Designing a minibinder against the nucleotidase CysQ

How do you grip a surface that offers so little side chain to hold? Much of this site is helix faced with alanine, serine and cysteine, with aromatic rings to one side and charged groups around the edges. A binder has to cover the nonpolar parts while leaving the polar ones a partner or access to water.

Our target is 3'(2'),5'-bisphosphate nucleotidase CysQ from Hyphomicrobiales, possibly just one domain of it: MQVRPQPKTGLTVIASRSHMSDETRDLIAGLPVERLVSAGSSLKFCRLAAGDADLYPRLGRTMEWDTAAGDAVLRAAGGSVETLDGAPLAYGKRNQSHDSDFANPYFIAAGDPKILPRIR

We start from a helical minibinder of 67 residues: NLKKGLEYGFQKAKESMKEYKPEEYREMLKDIIEKNKELVEFLKAKGFEKAEEDLKKSFKEVFGEDI

In silico complex, binder last:
Amino acid sequence: MQVRPQPKTGLTVIASRSHMSDETRDLIAGLPVERLVSAGSSLKFCRLAAGDADLYPRLGRTMEWDTAAGDAVLRAAGGSVETLDGAPLAYGKRNQSHDSDFANPYFIAAGDPKILPRIR
Amino acid sequence: NLKKGLEYGFQKAKESMKEYKPEEYREMLKDIIEKNKELVEFLKAKGFEKAEEDLKKSFKEVFGEDI
Repeated sequence: MQVRPQPKTGLTVIASRSHMSDETRDLIAGLPVERLVSAGSSLKFCRLAAGDADLYPRLGRTMEWDTAAGDAVLRAAGGSVETLDGAPLAYGKRNQSHDSDFANPYFIAAGDPKILPRIR
Repeated sequence: NLKKGLEYGFQKAKESMKEYKPEEYREMLKDIIEKNKELVEFLKAKGFEKAEEDLKKSFKEVFGEDI
């Protein structure tokens, strides 16, 4: 199980073409996107881990128990999950100023972590 | 190490879920069993046998339930 190197051609991004927010569209606007694909919520991380896609931007609310397994699988495959400001996705979060305990901030998951600096 | 990462994540999830009422915890556990079952089937279909095994073992070690 291994993520794929970022392709020399365009990226395959896991996102809904019909339901993509303006924020998500703006986030990836500067990247060469070849393909948009969809997947069930639990499978998005695993498709990156398998080398089937390159990037999963999640600009929507998730809880820590929604992401814990997929995050672990992706990181074991050589991928990365970061908040929009570049921090690792953390677990055990309490007393948050902007959301309830255990709610995730928005994040970006990548197969090849070298993709992440290109967004910033 | 995948197994250690899964155990950490599942342990944190269990700790957060236990702050809910017992009935709510039961429904949340049922939900994550179904979601992790989908992950197991994906890993199995891809032939990732070690990852499949680690996911099953880590889940059972933390939650006491089979997937």

The binder's first helix runs from the target's Ala76 past Ala69 to Trp65 and Phe102, and its second reaches from Trp65 across Ser42 and Cys46 to Asp52. Every structure here is computed, and every verdict on binding comes from a prediction rather than a measurement.

Trial 1. G9M with M17L underperforms the starting design in silico. Both sit in the binder's first helix. Gly9 only grazes the target's Ala68, whereas methionine spreads over Ala68, Asp71, Ala72 and Tyr91; leucine at 17 keeps the contact with the target's Trp65. So more contact need not help, though we cannot tell which change is responsible.

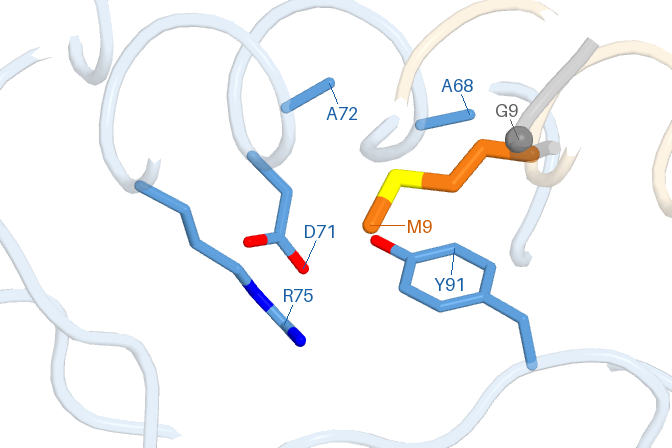
G9M beside the target's Ala68, Asp71, Ala72 and Tyr91, with the old side chain gray, the new one orange and target residues blue. These views use one predicted model apiece and draw its polar contacts as dashes; the text counts only contacts that most of the models share.

Trial 2. S16Y, in the first helix, is predicted to weaken binding sharply. Like the serine, tyrosine touches the target's Trp65 and Phe102. But the binder's Met17 and Tyr20 lose Trp65, and its Glu19 loses Phe102. The ring probably props the helix away, and new contacts around the target's Tyr91 do not compensate.

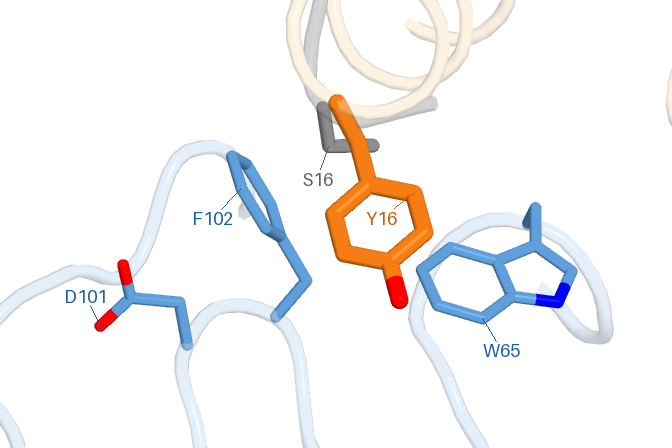
S16Y with the target's Trp65, Asp101 and Phe102.

Trial 3. With L6F, the design underperforms badly in silico. Leucine at this first-helix position rests on the target's Ala69 and Ala72. Phenylalanine trades Ala69 for Val73, which the binder's Leu2 stops touching. I infer that the flat, rigid ring fits these small side chains less well than leucine does.

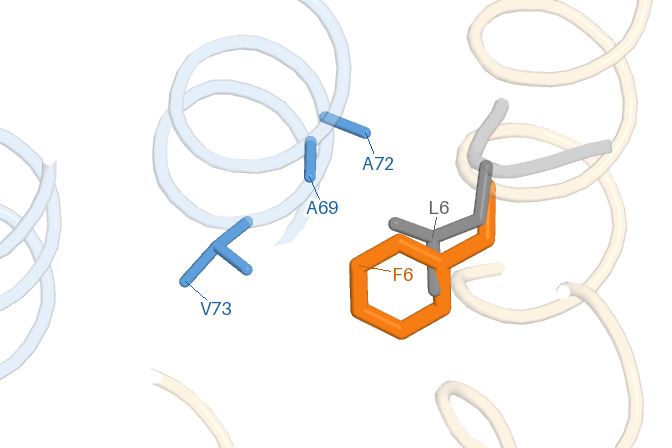
L6F with the target's Ala69, Ala72 and Val73.

Trial 4. S16F is predicted to weaken binding. Phenylalanine keeps the target's Trp65 but misses Phe102, and the binder's Met17 again comes off Trp65. With or without a hydroxyl, a ring here appears too bulky.

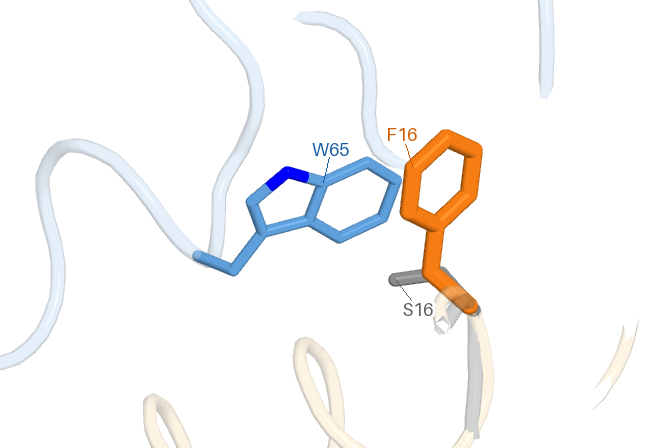
S16F near the target's Trp65, with the old binder laid onto the new pose.

Trial 5. F42L and L43A, in the second helix, together underperform by a wide margin in silico. The binder's Phe42 had covered the target's Leu43, Cys46, Arg47 and Ala50, while the binder's own Leu43 merely brushed the target's Met1. The variant cannot be placed reliably, so we have no new contacts to read. Shrinking both side chains may remove interface surface, support for the fold, or both.

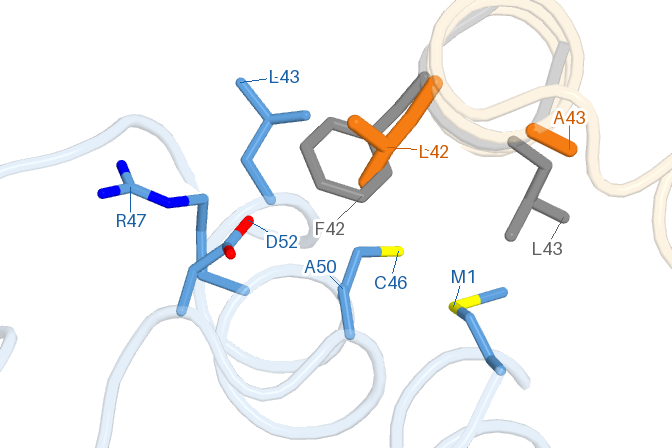
F42L and L43A with the target's Met1, Leu43, Cys46, Arg47 and Ala50.

Trial 6. Combining L6M with F48R is predicted to weaken binding greatly. Methionine holds the target's Ala72 but lets go of Ala69. In the loop after the second helix, arginine keeps the target's Met1 but loses Ala50, and puts a charge where a nonpolar ring was. Either could be costly, and the starting design remains the best design so far.

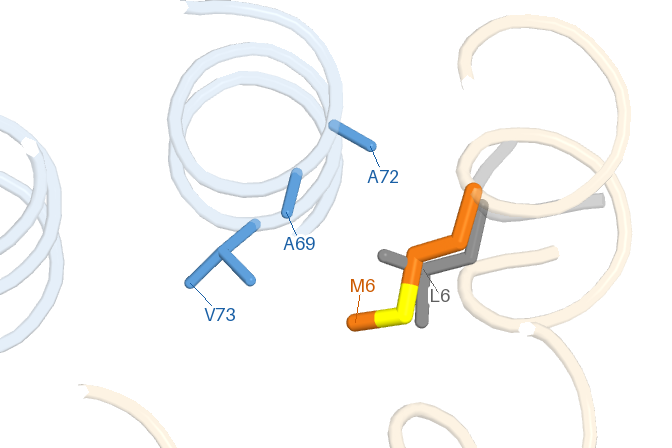
L6M with the target's Ala69, Ala72 and Val73.

Trial 7. M17I outperforms the starting design in silico. Both side chains lie against the target's Trp65, so the contacts do not explain the gain. Isoleucine is less flexible and may give up less freedom on meeting the ring. We carry Ile17 forward.

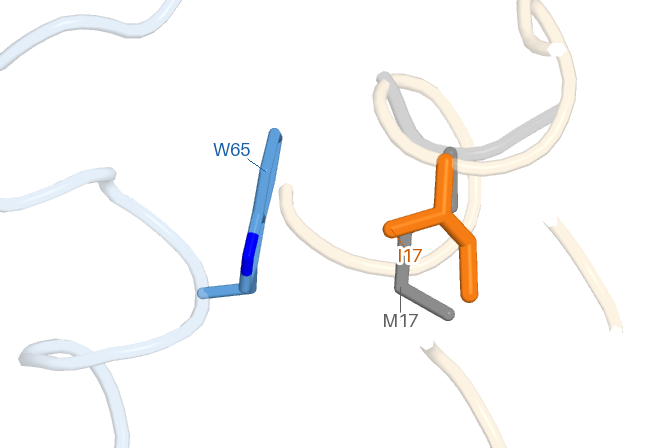
M17I with the target's Trp65.

Trial 8. For L2D with K46V, the prediction is much weaker binding. Near the start of the first helix, Leu2 had covered the target's Ala72, Val73 and Ala76; in the second, Lys46 had formed a salt bridge with the target's Asp52. No trustworthy pose emerges. Aspartate is a poor match for a nonpolar patch and valine cannot pair with an acid, so both are suspects.

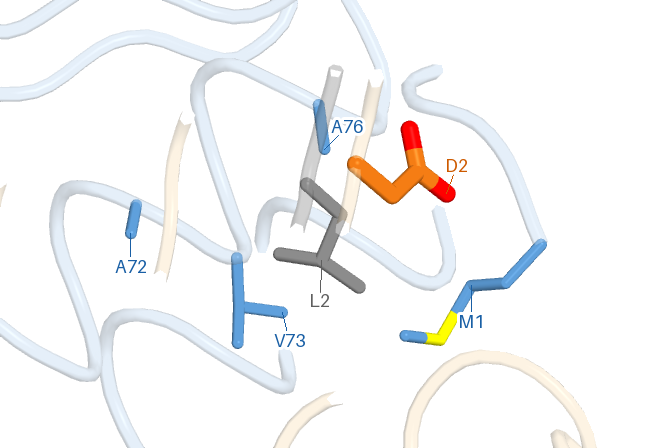
L2D with the target's Met1, Ala72, Val73 and Ala76.

Trial 9. L6Y plus E38G heavily underperforms the best design so far in silico. Tyrosine leaves the target's Ala69 and Ala72 for Val73, which the binder's Leu2 loses, much as with phenylalanine. Position 38 hardly reaches the target's Leu43 before or after, though glycine could loosen the second helix. The ring is a plausible culprit, but this trial does not isolate it.

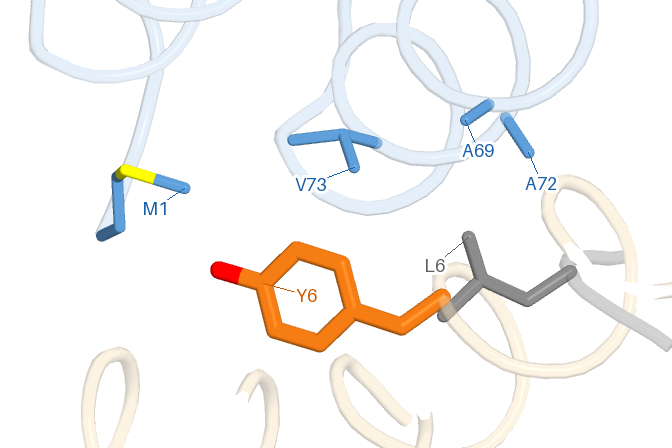
L6Y with the target's Ala69, Ala72 and Val73.

Trial 10. K35I, in the second helix, is predicted to weaken binding. Lysine's salt bridge with the target's Asp66 gives way to an isoleucine contact with Ser42. This polar, acidic spot seems to suit a positive side chain better than a purely nonpolar one.

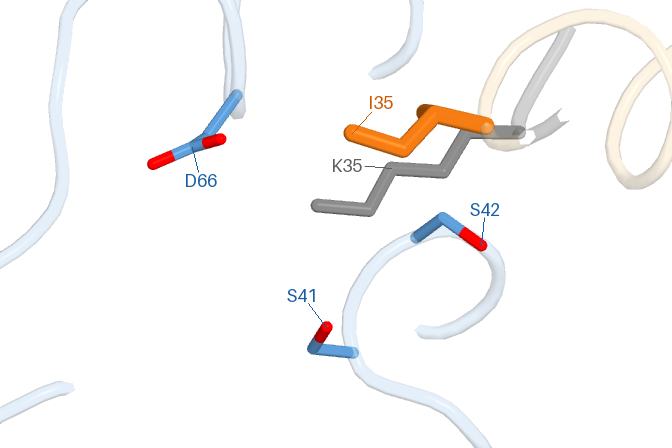
K35I with the target's Ser41, Ser42 and Asp66.

Trial 11. M28I and L39I, both in the second helix, are together predicted to strengthen binding. Position 28 stays on the target's Trp65, and position 39 keeps Ser42 and Cys46 while releasing the target's Leu43. Nearby, the binder's Lys35 now rests against Ser42, and its Glu38 regains a hydrogen bond to that serine. The branched side chains may seat the helix better, although neither earns the credit alone. Both join the best design so far.

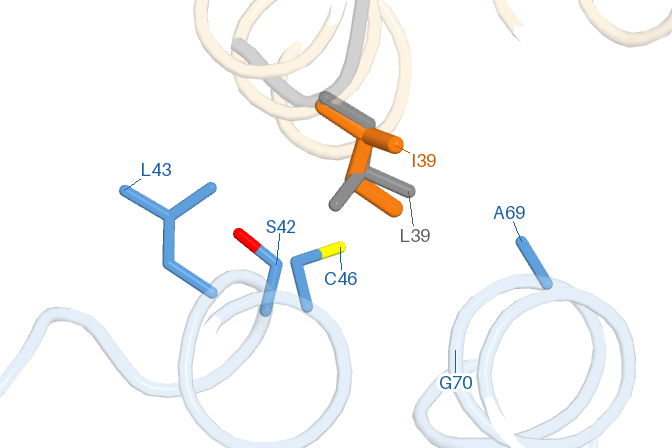
L39I with the target's Ser42, Leu43, Cys46 and Ala69.

Trial 12. G9N with S16A outperforms the best design so far in silico. Where glycine scarcely reached the target, asparagine hydrogen-bonds to the backbone of Ala68 and lies against Ala68 and Tyr91. The binder's Phe10 picks up Ala68 too. Alanine at 16 keeps the target's Trp65 and Phe102, staying small while favoring helix more than serine does. Either change could contribute, and we keep both.

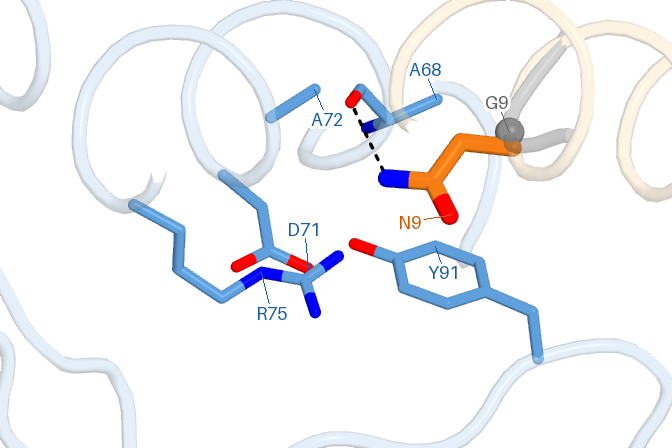
G9N with the target's Ala68, Asp71, Ala72 and Tyr91.

Trial 13. F10L with F42W leaves predicted binding about where it was. In the first helix, leucine only skims the target's Ala68 and Ala69, which phenylalanine had pressed against. Tryptophan covers the same target residues as Phe42 did: Leu43, Cys46, Arg47 and Ala50. That patch apparently has room for a larger ring, but neither change is kept.

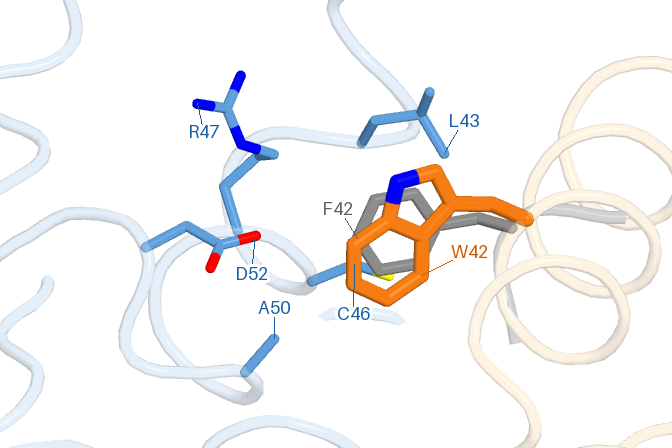
F42W with the target's Leu43, Cys46, Arg47 and Ala50.

Trial 14. A large drop in predicted binding follows E38D with L43D. The binder's Glu38 had hydrogen-bonded to the target's Ser42, and the binder's Leu43 had little contact with the target. The new pose is too uncertain to interpret. Aspartate may be too short for that bond, and two aspartates, one replacing a leucine, may destabilize the second helix.

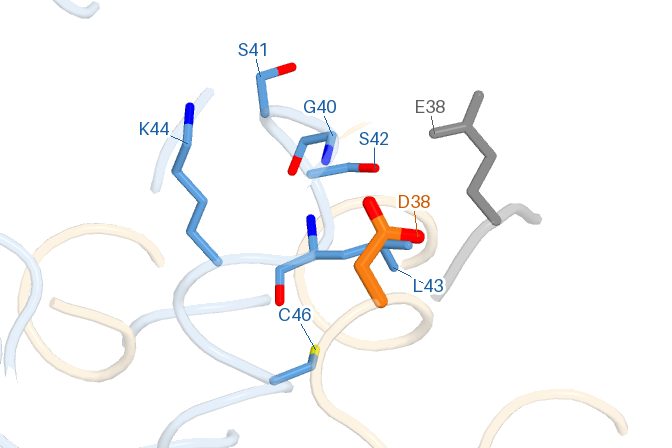
E38D near the target's Ser41, Ser42 and Leu43, with the variant laid onto the earlier design's pose.

Trial 15. L2F with N9L underperforms in silico. Phenylalanine adds the target's Met1 to the contacts leucine made. Leucine at 9 touches the target's Ala68, Asp71, Ala72 and Tyr91, as methionine did, but cannot make asparagine's hydrogen bond. Meanwhile the binder's Leu6 loses Ala69 and its Phe10 loses Ala68. The lost bond or the added bulk may be unseating the first helix.

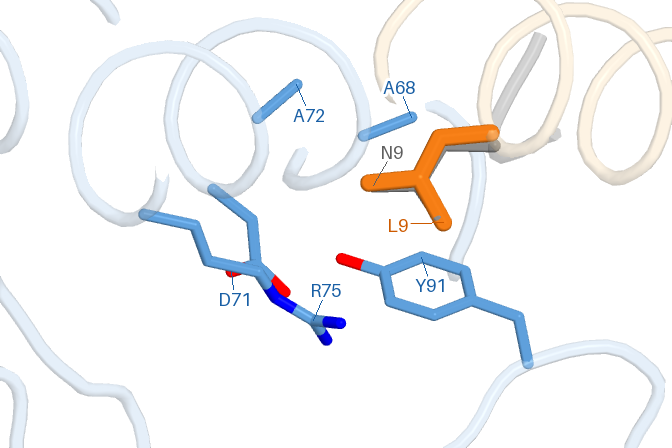
N9L with the target's Ala68, Asp71, Ala72 and Tyr91.

Trial 16. F42M and F48W together are predicted to weaken binding severely. Methionine keeps only the target's Leu43, abandoning Cys46, Arg47 and Ala50. Tryptophan adds the target's Ala49 to Met1 and Ala50, and the binder's Lys35 pairs with Asp66 again. Losing the ring at 42 looks the likelier cause, though the two changes are not separated.

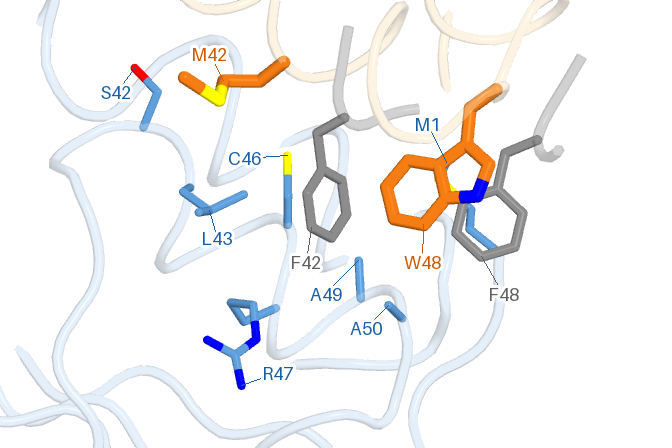
F42M and F48W with the target's Met1, Leu43, Cys46, Arg47, Ala49 and Ala50.

Trial 17. On its own, F10L performs about as well in silico as the best design so far. Leucine again makes only glancing contact with the target's Ala68 and Ala69, so the ring at 10 seems dispensable. This also suggests that F42W was roughly neutral in trial 13. Phe10 stays.

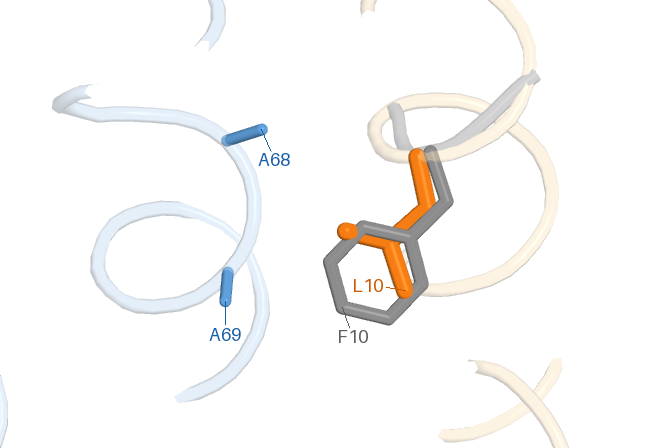
F10L with the target's Ala68 and Ala69.

Trial 18. E19Y with F48I makes little difference to predicted binding. Late in the first helix, tyrosine replaces a salt bridge to the target's Arg94 with a hydrogen bond and packing, keeps Phe102, and removes a negative charge near Asp101. Isoleucine holds the target's Met1 but gives up Ala50. The changes may each be neutral or may cancel, and neither is carried forward.

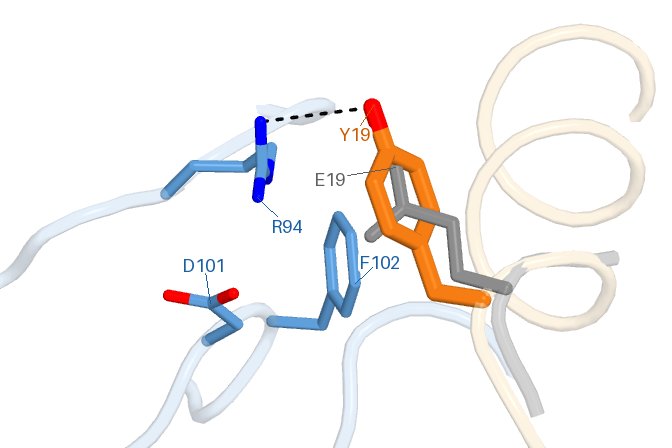
E19Y with the target's Arg94, Asp101 and Phe102.

The best design overall is the one from trial 12, carrying G9N, S16A, M17I, M28I and L39I. Its interface is modelled with confidence, and it far outperforms the start in silico: NLKKGLEYNFQKAKEAIKEYKPEEYREILKDIIEKNKEIVEFLKAKGFEKAEEDLKKSFKEVFGEDI

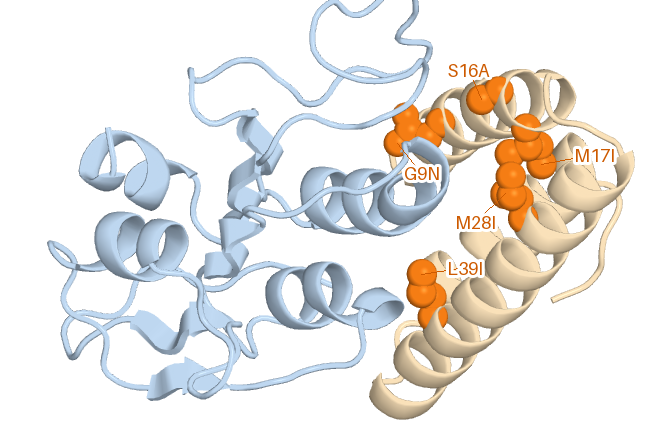
The final complex, with the target pale blue, the binder pale orange and side chains that differ from the start as orange spheres.

So what does this target want? Around its Trp65, the predictions favor compact nonpolar side chains: isoleucine at binder position 17, which helps on its own, and isoleucine at 28 and alanine at 16, each supported as part of a pair. Along the target's alanine-rich helix, they favor keeping leucine at binder positions 2 and 6, with asparagine at 9 to reach the backbone of Ala68. Around the target's Cys46, they favor isoleucine at binder position 39, again as part of a pair, and an aromatic ring at 42, either phenylalanine or tryptophan.

At the edges, the favored design keeps the binder's Glu38 on the target's Ser42 and its Lys46 on Asp52, though neither is tested alone. Lysine at 35 is preferred to isoleucine, even though its salt bridge is absent from the final model. Binder position 10 tolerates leucine, and 19 and 48 accept tyrosine and isoleucine together.

The predictions argue most directly against rings at binder positions 6 and 16. With less certainty, since these changes come in pairs, they also disfavor large nonpolar side chains at 9, losing the ring at 42, and charges in place of the nonpolar residues at 2, 43 and 48.